An arginine on a helix sits in the middle of this site, offering both a positive charge to pair with and a long aliphatic stem to lean against. It belongs to the target, a bacterial metalloregulator of the ArsR/SmtB family of transcription factors, and the binder is a 114-residue nanobody. Every structure and outcome here is a computed prediction, untested by experiment.

Target sequence: MQNEAALFKVLSDQTRLRMAVLLASHGETCVCRLAEALDEPDYKVSRHLGIMRSSGMVEARREGTWMYYKLVEPRHRLEECLQGCFRDCLAKHKTIKADMNRLEKATCAK

Starting nanobody: QVQLQESGGGLVQAGGSLRLSCAASGSISSNNMMGWYRQAPGKQREFVAISYVGQLYYAGSVKGRFTISRDNAKNTVYLQMNSLEPEDTAVYYCNVLIGEDDYWGQGTQVTVSA

Co-folded model of the target and the binder:
């Protein structure tokens, strides 16, 4: 149960939970857009993504100077159920709706 | 066990420069986030700069004046501080993030005189 407990421990932080829901609903997203969506400094978002990546929850892709993150493809039934829960249950939460609105309006100056 | 050793602090006149170094020993990889924070007397520790997988982030108050760099072969992070101001006076701490855990150095004093 160590791997399963580690997964829930990562999700116990509100910022990481919000980010997991955004990634499940919107898909692959860069740090800048996530930071605007969460209304958090980009360095704090990058730290959370580092924790999520170290746990195996997200994967990163570099494109030039940009880093993009997405949830890993589900490897187990538990991961499938959690990601479905993010999309179908948590995406309706008022906090997530506000995050999603900011995500879609994010401009990220290059 | 991870140990961090800062060096390069000191007393400098306003407008001057300093270069801080932090060598990490123990179980560290190039994928671990490393950076710098600082704490002035009577204030909370604040973010200065971090380096993570080729991405660099700076506090707004230091952007354009400070440059973080990293030598992955030596597990060492540097902070080049130019155009120093008295407001930069603080103890500067090296940081590494491993999993969810933050590891800190002992700190190095930077004092900027008018």
């Amino acid at each position: 149960m160590q791997n399963e407990a580690a997964l829930f421990k990562v999700l116990s932080d509100q910022t990481r939970l919000r980010m997991a829901v955004l990634l499940a609903s919107h898909g692959e997203t860069c740090v800048c857009r996530l930071a605007e969506a969460l209304d958090e400094p980009d360095y704090k978002v990058s730290r959370h993504l580092g924790i999520m990546r170290s746990s195996g929850m997200v994967e990163a892709r570099r494109e030039g100077t940009w880093m993009y993150y997405k949830l890993v493809e589900p490897r187990h039934r538990l991961e499938e159920c959690l990601q479905g829960c993010f999309r179908d249950c948590l995406a309706k939460h008022k906090t997530i709706k506000a995050d999603m609105n900011r995500l879609e309006k994010a401009t990220c100056a290059k | 066990q991870v140990q961090l050793q800062e060096s390069g602090g000191g007393l400098v006149q306003a407008g001057g420069s300093l270069r801080l170094s932090c060598a990490a020993s123990g179980s560290i990889s190039s994928n671990n986030m490393m950076g710098w924070y600082r704490q002035a007397p009577g204030k909370q520790r604040e973010f200065v700069a971090i380096s993570y997988v080729g991405q660099l982030y700076y506090a707004g108050s230091v952007k354009g004046r400070f440059t973080i760099s990293r030598d992955n072969a030596k597990n060492t992070v540097y902070l080049q501080m130019n155009s120093l101001e008295p407001e930069d006076t603080a103890v500067y701490y090296c940081n590494v993030l491993i999993g969810e855990d933050d590891y800190w150095g002992q700190g190095t004093q930077v004092t900027v005189s008018a």

Numbering runs sequentially along each chain, with no antibody scheme. The arginine is target R47, and at the start it meets binder M33 from CDR1 and D102 from CDR3. Nearby, binder F47, I50 and Y57 gather around target Y43. CDR2 also reaches target R53, R62, T65 and M67, while CDR3 covers target I51 and extends to K9 and R16.

The first candidate makes two replacements in CDR1, N31D and M33V. Should the binder carry both, its predicted affinity rises. Binder N31 only grazes target R53, whereas D31 forms a salt bridge with it. V33 gives up methionine's contact with target S46 but stays against R47. Elsewhere, binder Y57 gains target V31, and binder N95 gains a hydrogen bond to R47. The credit cannot be divided, and both replacements pass into the running best.

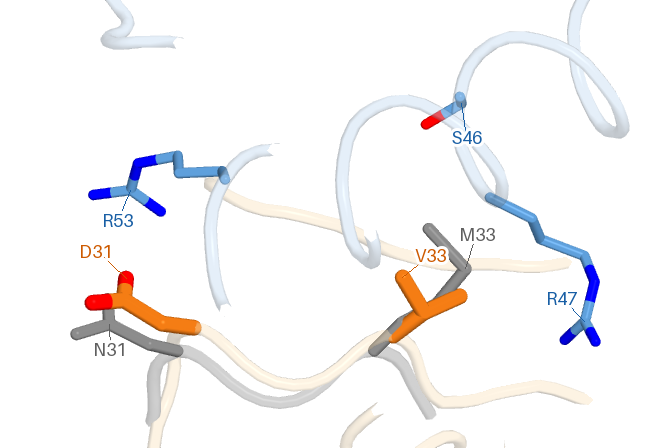
N31D and M33V beside target S46, R47 and R53, with old side chains gray, new ones orange and target residues blue. Here and below, any dashes link polar atoms that lie close in one sampled model; only those that persist from model to model count as bonds in the text.

After L97F and E100D in CDR3, the binder shows a predicted loss in affinity relative to the running best. F97 lies against target R47 and I51, as leucine does. D100 keeps the salt bridge to target R16 but loses the one to K9, plausibly because it is a methylene shorter. Binder Y37 picks up a hydrogen bond to R47, and binder V53 leaves target M67. Neither replacement is kept.

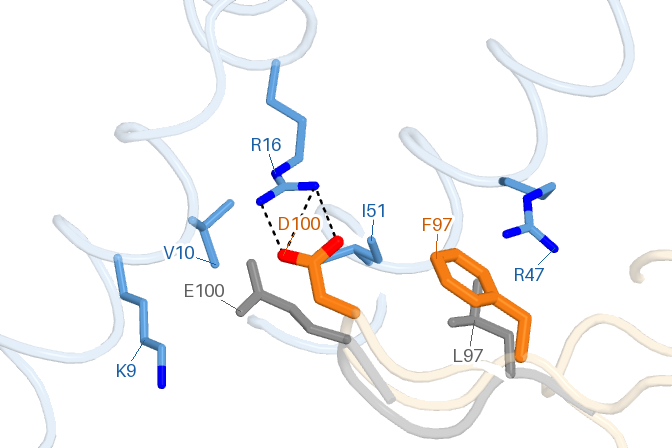
L97F and E100D with target K9, V10, R16, R47 and I51.

The computed consequence of L97I alone is greatly weakened binding. Isoleucine still touches target R47 and I51, but its neighbours shift: binder E100 loses target R16 and I51 while gaining V10, and binder Y57 loses target V31. Moving the branch next to the backbone may change how CDR3 seats itself, so leucine stays.

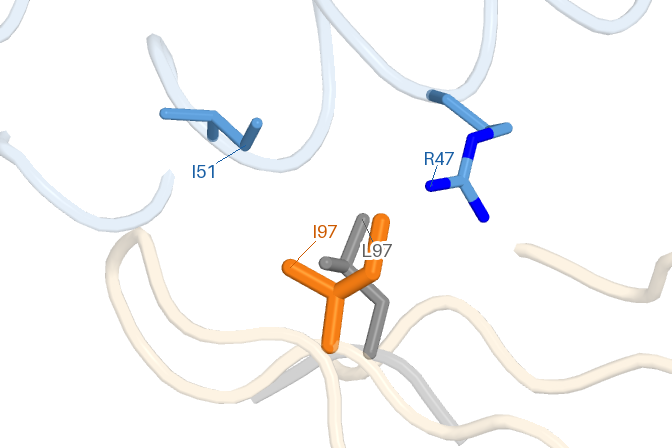
L97I with target R47 and I51.

With N95D and L97W in CDR3, predicted binding trails that of the running best by a wide margin. The original pair supplies a hydrogen bond to target R47 and packing against R47 and I51. An aspartate might look a natural partner for arginine, but this candidate cannot be placed reliably on the target, leaving no new contacts to interpret.

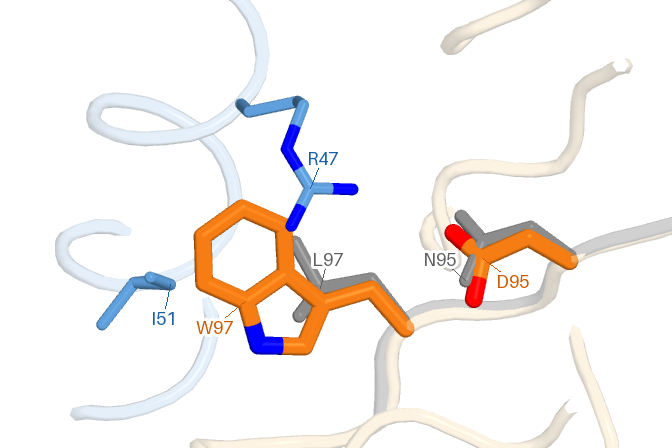
N95D and L97W laid onto the earlier design's pose, with target R47 and I51.

Pair N95D with L97D instead, and the modelled engagement with the target fades sharply. Again no dependable complex emerges. Two more acids near target R47 do not rescue it, perhaps because one replaces the hydrophobic cover over target I51. Since both candidates share N95D, neither isolates the effect of binder position 97.

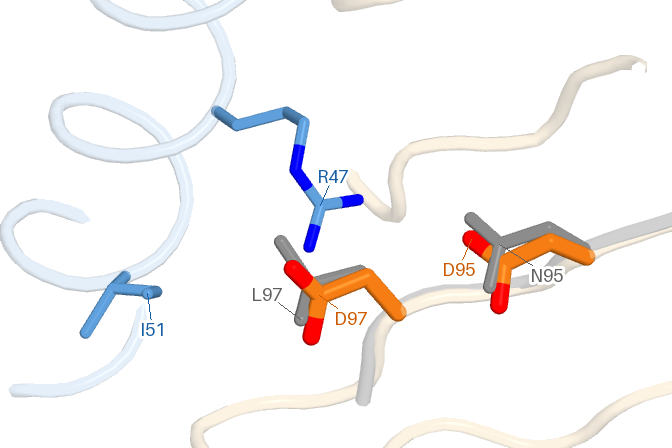
N95D and L97D superposed on the earlier design's pose, beside target R47 and I51.

Should the binder carry D101I, its affinity is expected to hold steady. This CDR3 position makes no lasting contact with the target as either aspartate or isoleucine, which probably explains why so large a chemical change matters so little. The running best keeps D101.

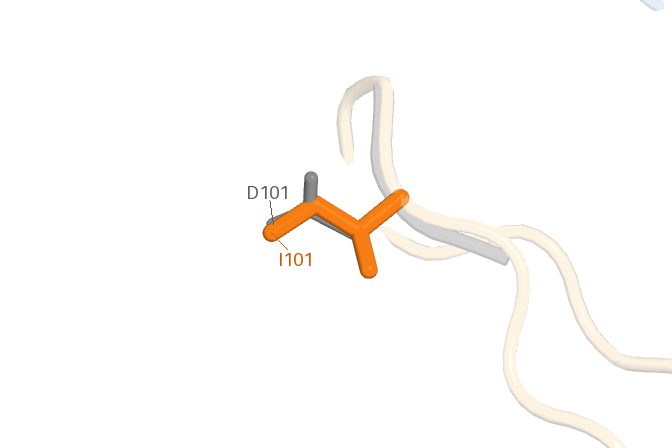
D101I, with no target residue close enough to draw.

After Y52F and Y57F, which strip two hydroxyls from CDR2, the binder shows predicted parity with the running best. F52 loses the hydrogen bond to target R53 but nestles among S46, L49, G50 and Y69. F57 retains target V31, D42 and S46 while losing Y43. Binder Q55 switches its hydrogen bond from the backbone of target T65 to Y69. Gains and losses may cancel, and the tyrosines stay.

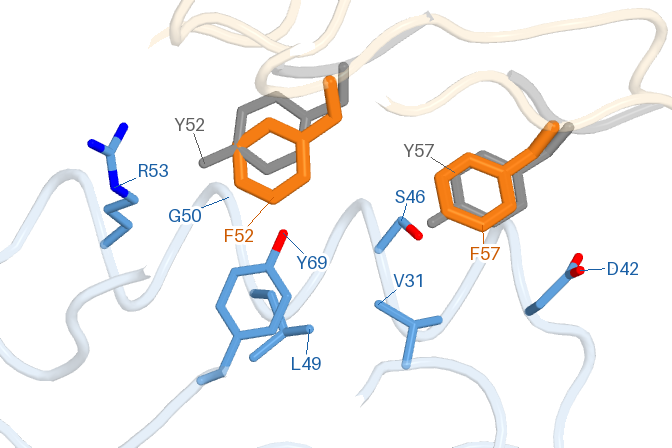
Y52F and Y57F with target V31, D42, S46, L49, G50, R53 and Y69.

The predicted consequence of N95S is much weaker binding. Binder N95 hydrogen-bonds to target R47, and with serine there the nanobody finds no convincing placement. As a lone replacement, this points directly at the asparagine. Serine is also polar, but may be too short to make the same bond.

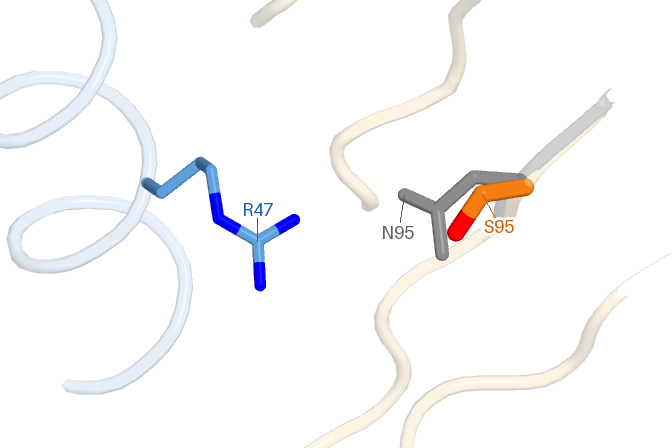
N95S laid onto the earlier design's pose, next to target R47.

With Y57W in CDR2 and D102S in CDR3, computed binding falls far behind the running best. One enlarges a ring that lies across target V31, D42, Y43 and S46, and the other removes the charge that pairs with target R47. Either could be costly, and the resulting complex is too uncertain to say which.

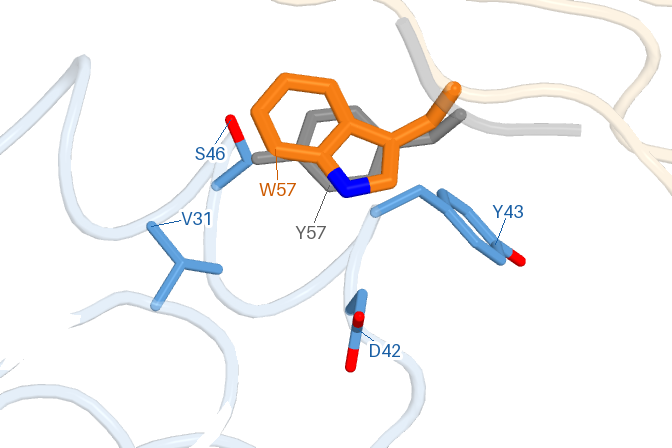
Y57W with target V31, D42, Y43 and S46.

The V53L candidate's engagement with the target is predicted to intensify. This CDR2 residue keeps its backbone hydrogen bond to target R62, while its side-chain contact moves from target M67 to R53. The longer leucine presumably reaches the arginine's aliphatic stem more easily. L53 joins the running best.

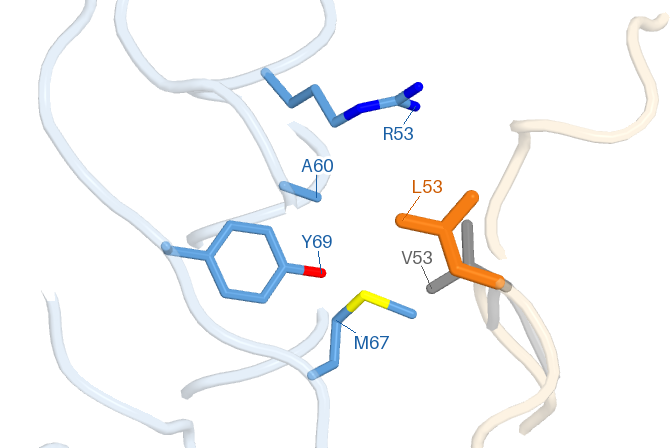
V53L among target R53, A60, M67 and Y69.

Should the binder carry D31E in CDR1 and I50L in CDR2, its predicted affinity falls steeply. Both look conservative, yet one lengthens the acid paired with target R53 and the other reshapes the side chain against target Y43. No trustworthy arrangement of the two proteins results, so the cause stays unresolved and both are dropped.

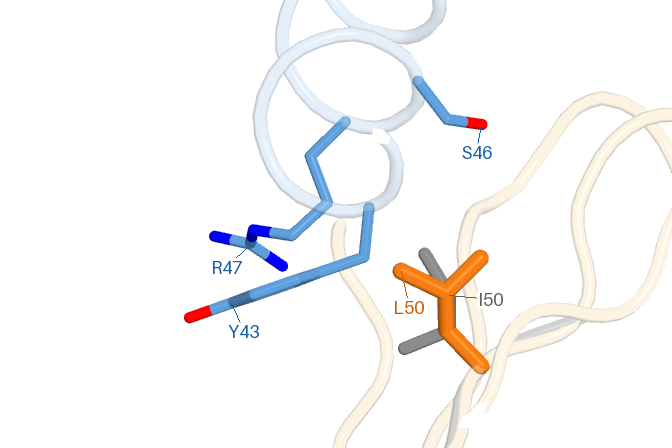
I50L placed on the earlier design's pose, with target Y43, S46 and R47.

After I98V, the binder's computed affinity is level with the running best. Although it adjoins binder L97 in CDR3, neither side chain holds a steady contact with the target, so trimming a carbon seems to cost nothing. I98 remains.

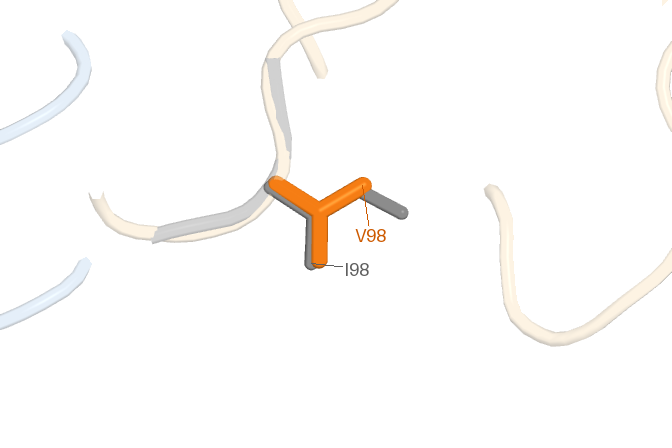
I98V, with no target residue within drawing distance.

The modelled consequence of I28V with Y52H is strengthened binding. Binder position 28, in CDR1, has no stable target contact before or after. Y52 at this stage simply rests on target G50, whereas the smaller, polar H52 hydrogen-bonds to both the backbone and the side chain of target S46. That makes histidine the likelier contributor, though it is not tested alone. Both replacements are carried forward.

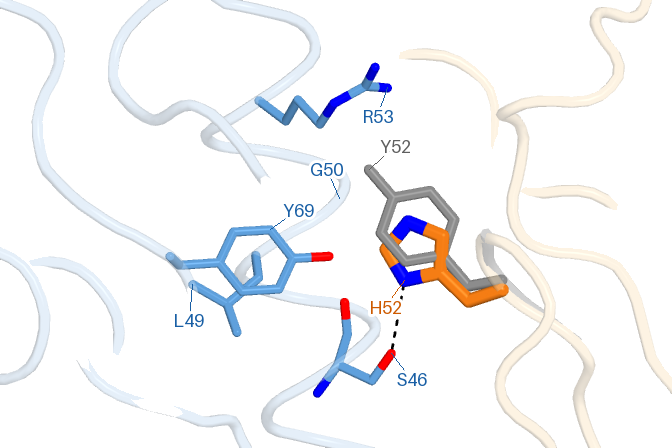
Y52H with target S46, L49, G50, R53 and Y69.

With H52Q and G54D in CDR2, predicted binding trails that of the running best. Q52 keeps both bonds to target S46 and adds others to the G50 backbone and Y69. D54 forms a salt bridge with target R62, which glycine only brushes. Binder V33 does lose target R47, but the contacts hardly explain the decline. Desolvating more polar groups, or giving up glycine's backbone freedom, may outweigh the new bonds.

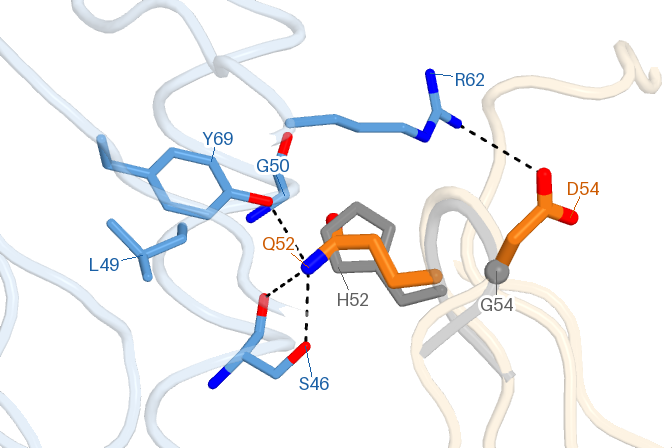
H52Q and G54D with target S46, L49, G50, R62 and Y69.

The D31L candidate's engagement is expected to remain steady. The salt bridge to target R53 gives way to a hydrogen bond from the binder's backbone, and binder V33 slips off target R47. The charge at this CDR1 position therefore appears dispensable in this setting, although the running best retains D31.

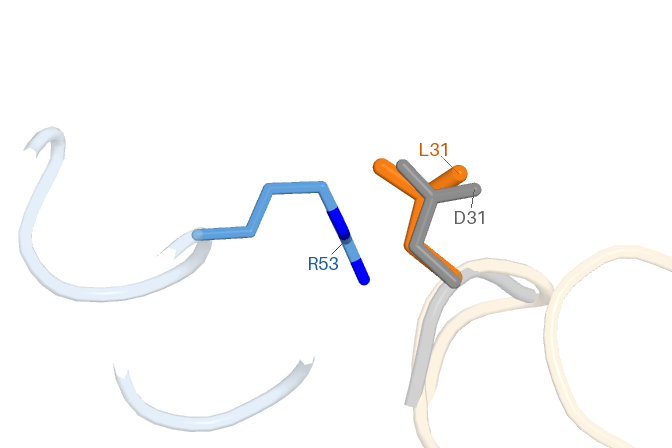
D31L beside target R53.

Should the binder carry N95W and G99Y in CDR3, its computed affinity drops a long way. W95 lies against target R47 without the asparagine's hydrogen bond, and binder V33 loses that arginine. Y99 settles on target S54, where glycine only skims I51 and S54. The result fits a need for N95, though the tyrosine may share the blame.

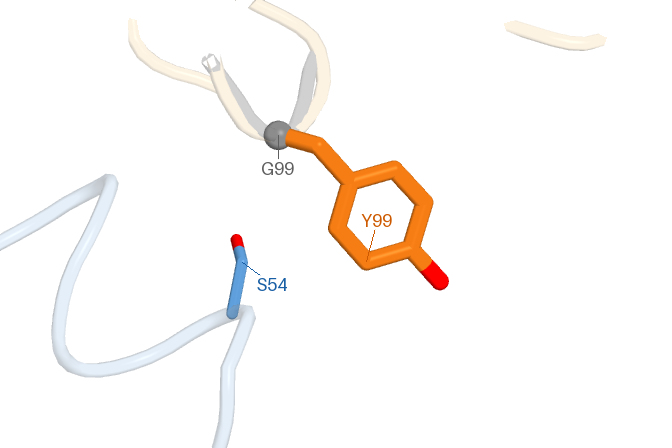
G99Y beside target S54.

After Y57R, the binder shows a large predicted loss in affinity. The arginine still touches target V31, D42 and Y43, and adds a salt bridge to D42 and a hydrogen bond to S46. Meanwhile, binder H52 loses both its bonds to S46. The new charge pair seems poor compensation for losing the ring and disturbing the histidine.

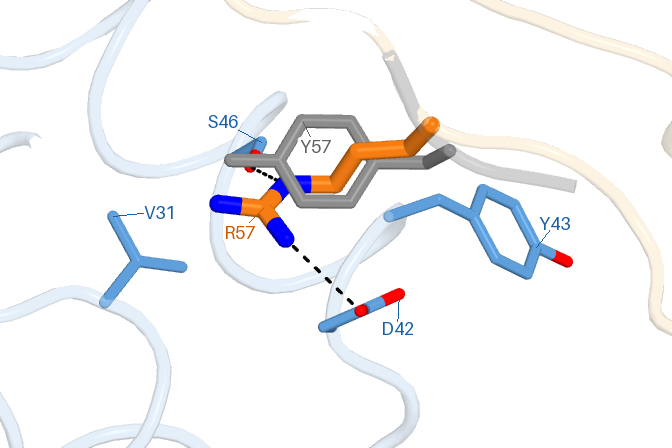
Y57R with target V31, D42, Y43 and S46.

The expected consequence of I50P and L53T in CDR2 is severely weakened binding. In the running best, I50 contacts target Y43, and L53 lies against target R53 and M67 while its backbone bonds to R62. The candidate has no reliable bound structure. Proline could distort the strand, and threonine offers less hydrophobic reach, but their effects cannot be separated.

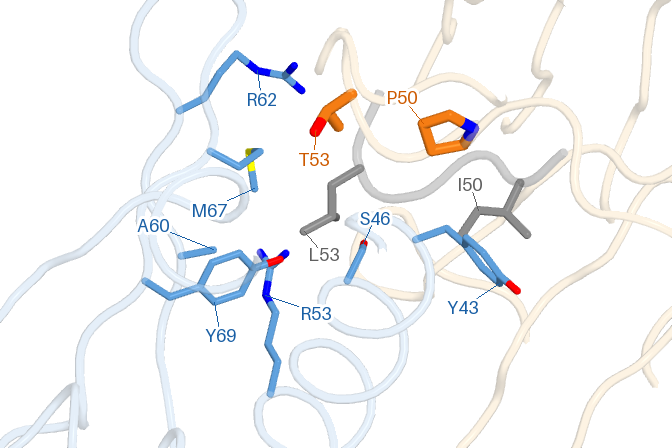
I50P and L53T with target Y43, S46, R53, A60, R62, M67 and Y69.

Predicted binding by the Y57L candidate lags behind the running best. Leucine keeps target D42 and Y43 but loses V31 and S46. Binder H52 swaps its bonds to S46 for one to target Y69, and binder V33 leaves target R47. As with arginine, removing the ring unsettles H52, suggesting that the two positions work together.

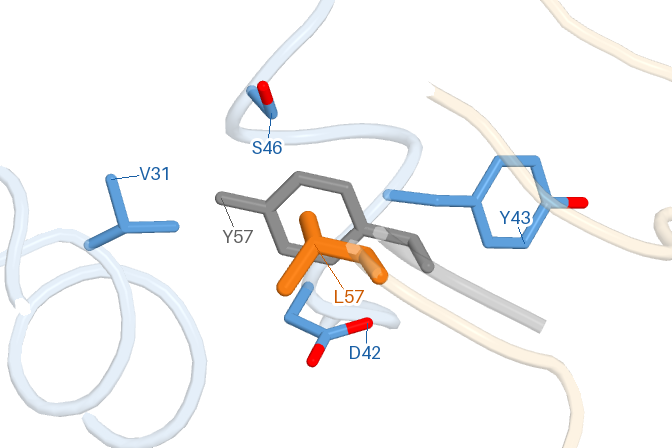
Y57L with target V31, D42, Y43 and S46.

The best design overall thus carries I28V, N31D, M33V, Y52H and V53L. It is predicted to bind far better than the starting nanobody, and its interface is modelled with confidence.

Final sequence: QVQLQESGGGLVQAGGSLRLSCAASGSVSSDNVMGWYRQAPGKQREFVAISHLGQLYYAGSVKGRFTISRDNAKNTVYLQMNSLEPEDTAVYYCNVLIGEDDYWGQGTQVTVSA

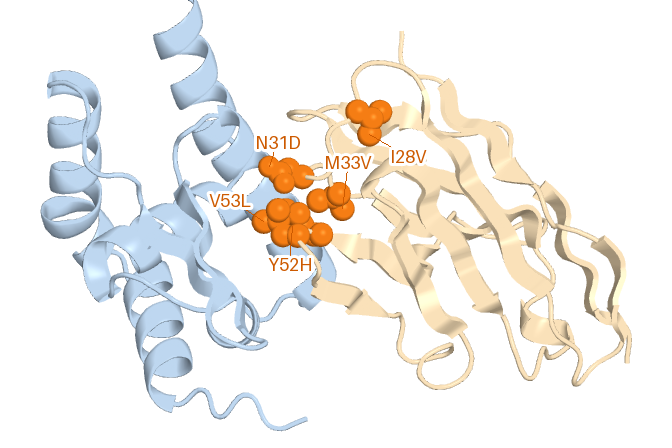
The whole final complex, with the target pale blue, the binder pale orange and side chains that differ from the start as orange spheres.

The predictions favor a binder that surrounds target R47 with varied partners: a hydrogen bond from N95, a salt bridge from D102, and aliphatic packing from V33 and L97. The evidence is firmest for asparagine at 95 and leucine at 97, where even modest single replacements are very costly. Binder E100 appears to have the length to bridge both target K9 and R16.

In CDR2, they favor a tyrosine-sized aromatic ring at 57, with I50 and framework F47 alongside it at target Y43. The preferred design has histidine at 52, bonded to target S46, and leucine at 53, against target R53 and M67 with its backbone bonded to R62. Binder positions 31, 98 and 101 tolerate the single replacements tried.

They disfavor removing the ring at 57, introducing a beta-branched residue at 97, and crowding extra acid or bulk around target R47. Nor do they reward salt bridges for their own sake: the candidates that add one to target D42 or R62 each lose an existing contact and are predicted to bind less well.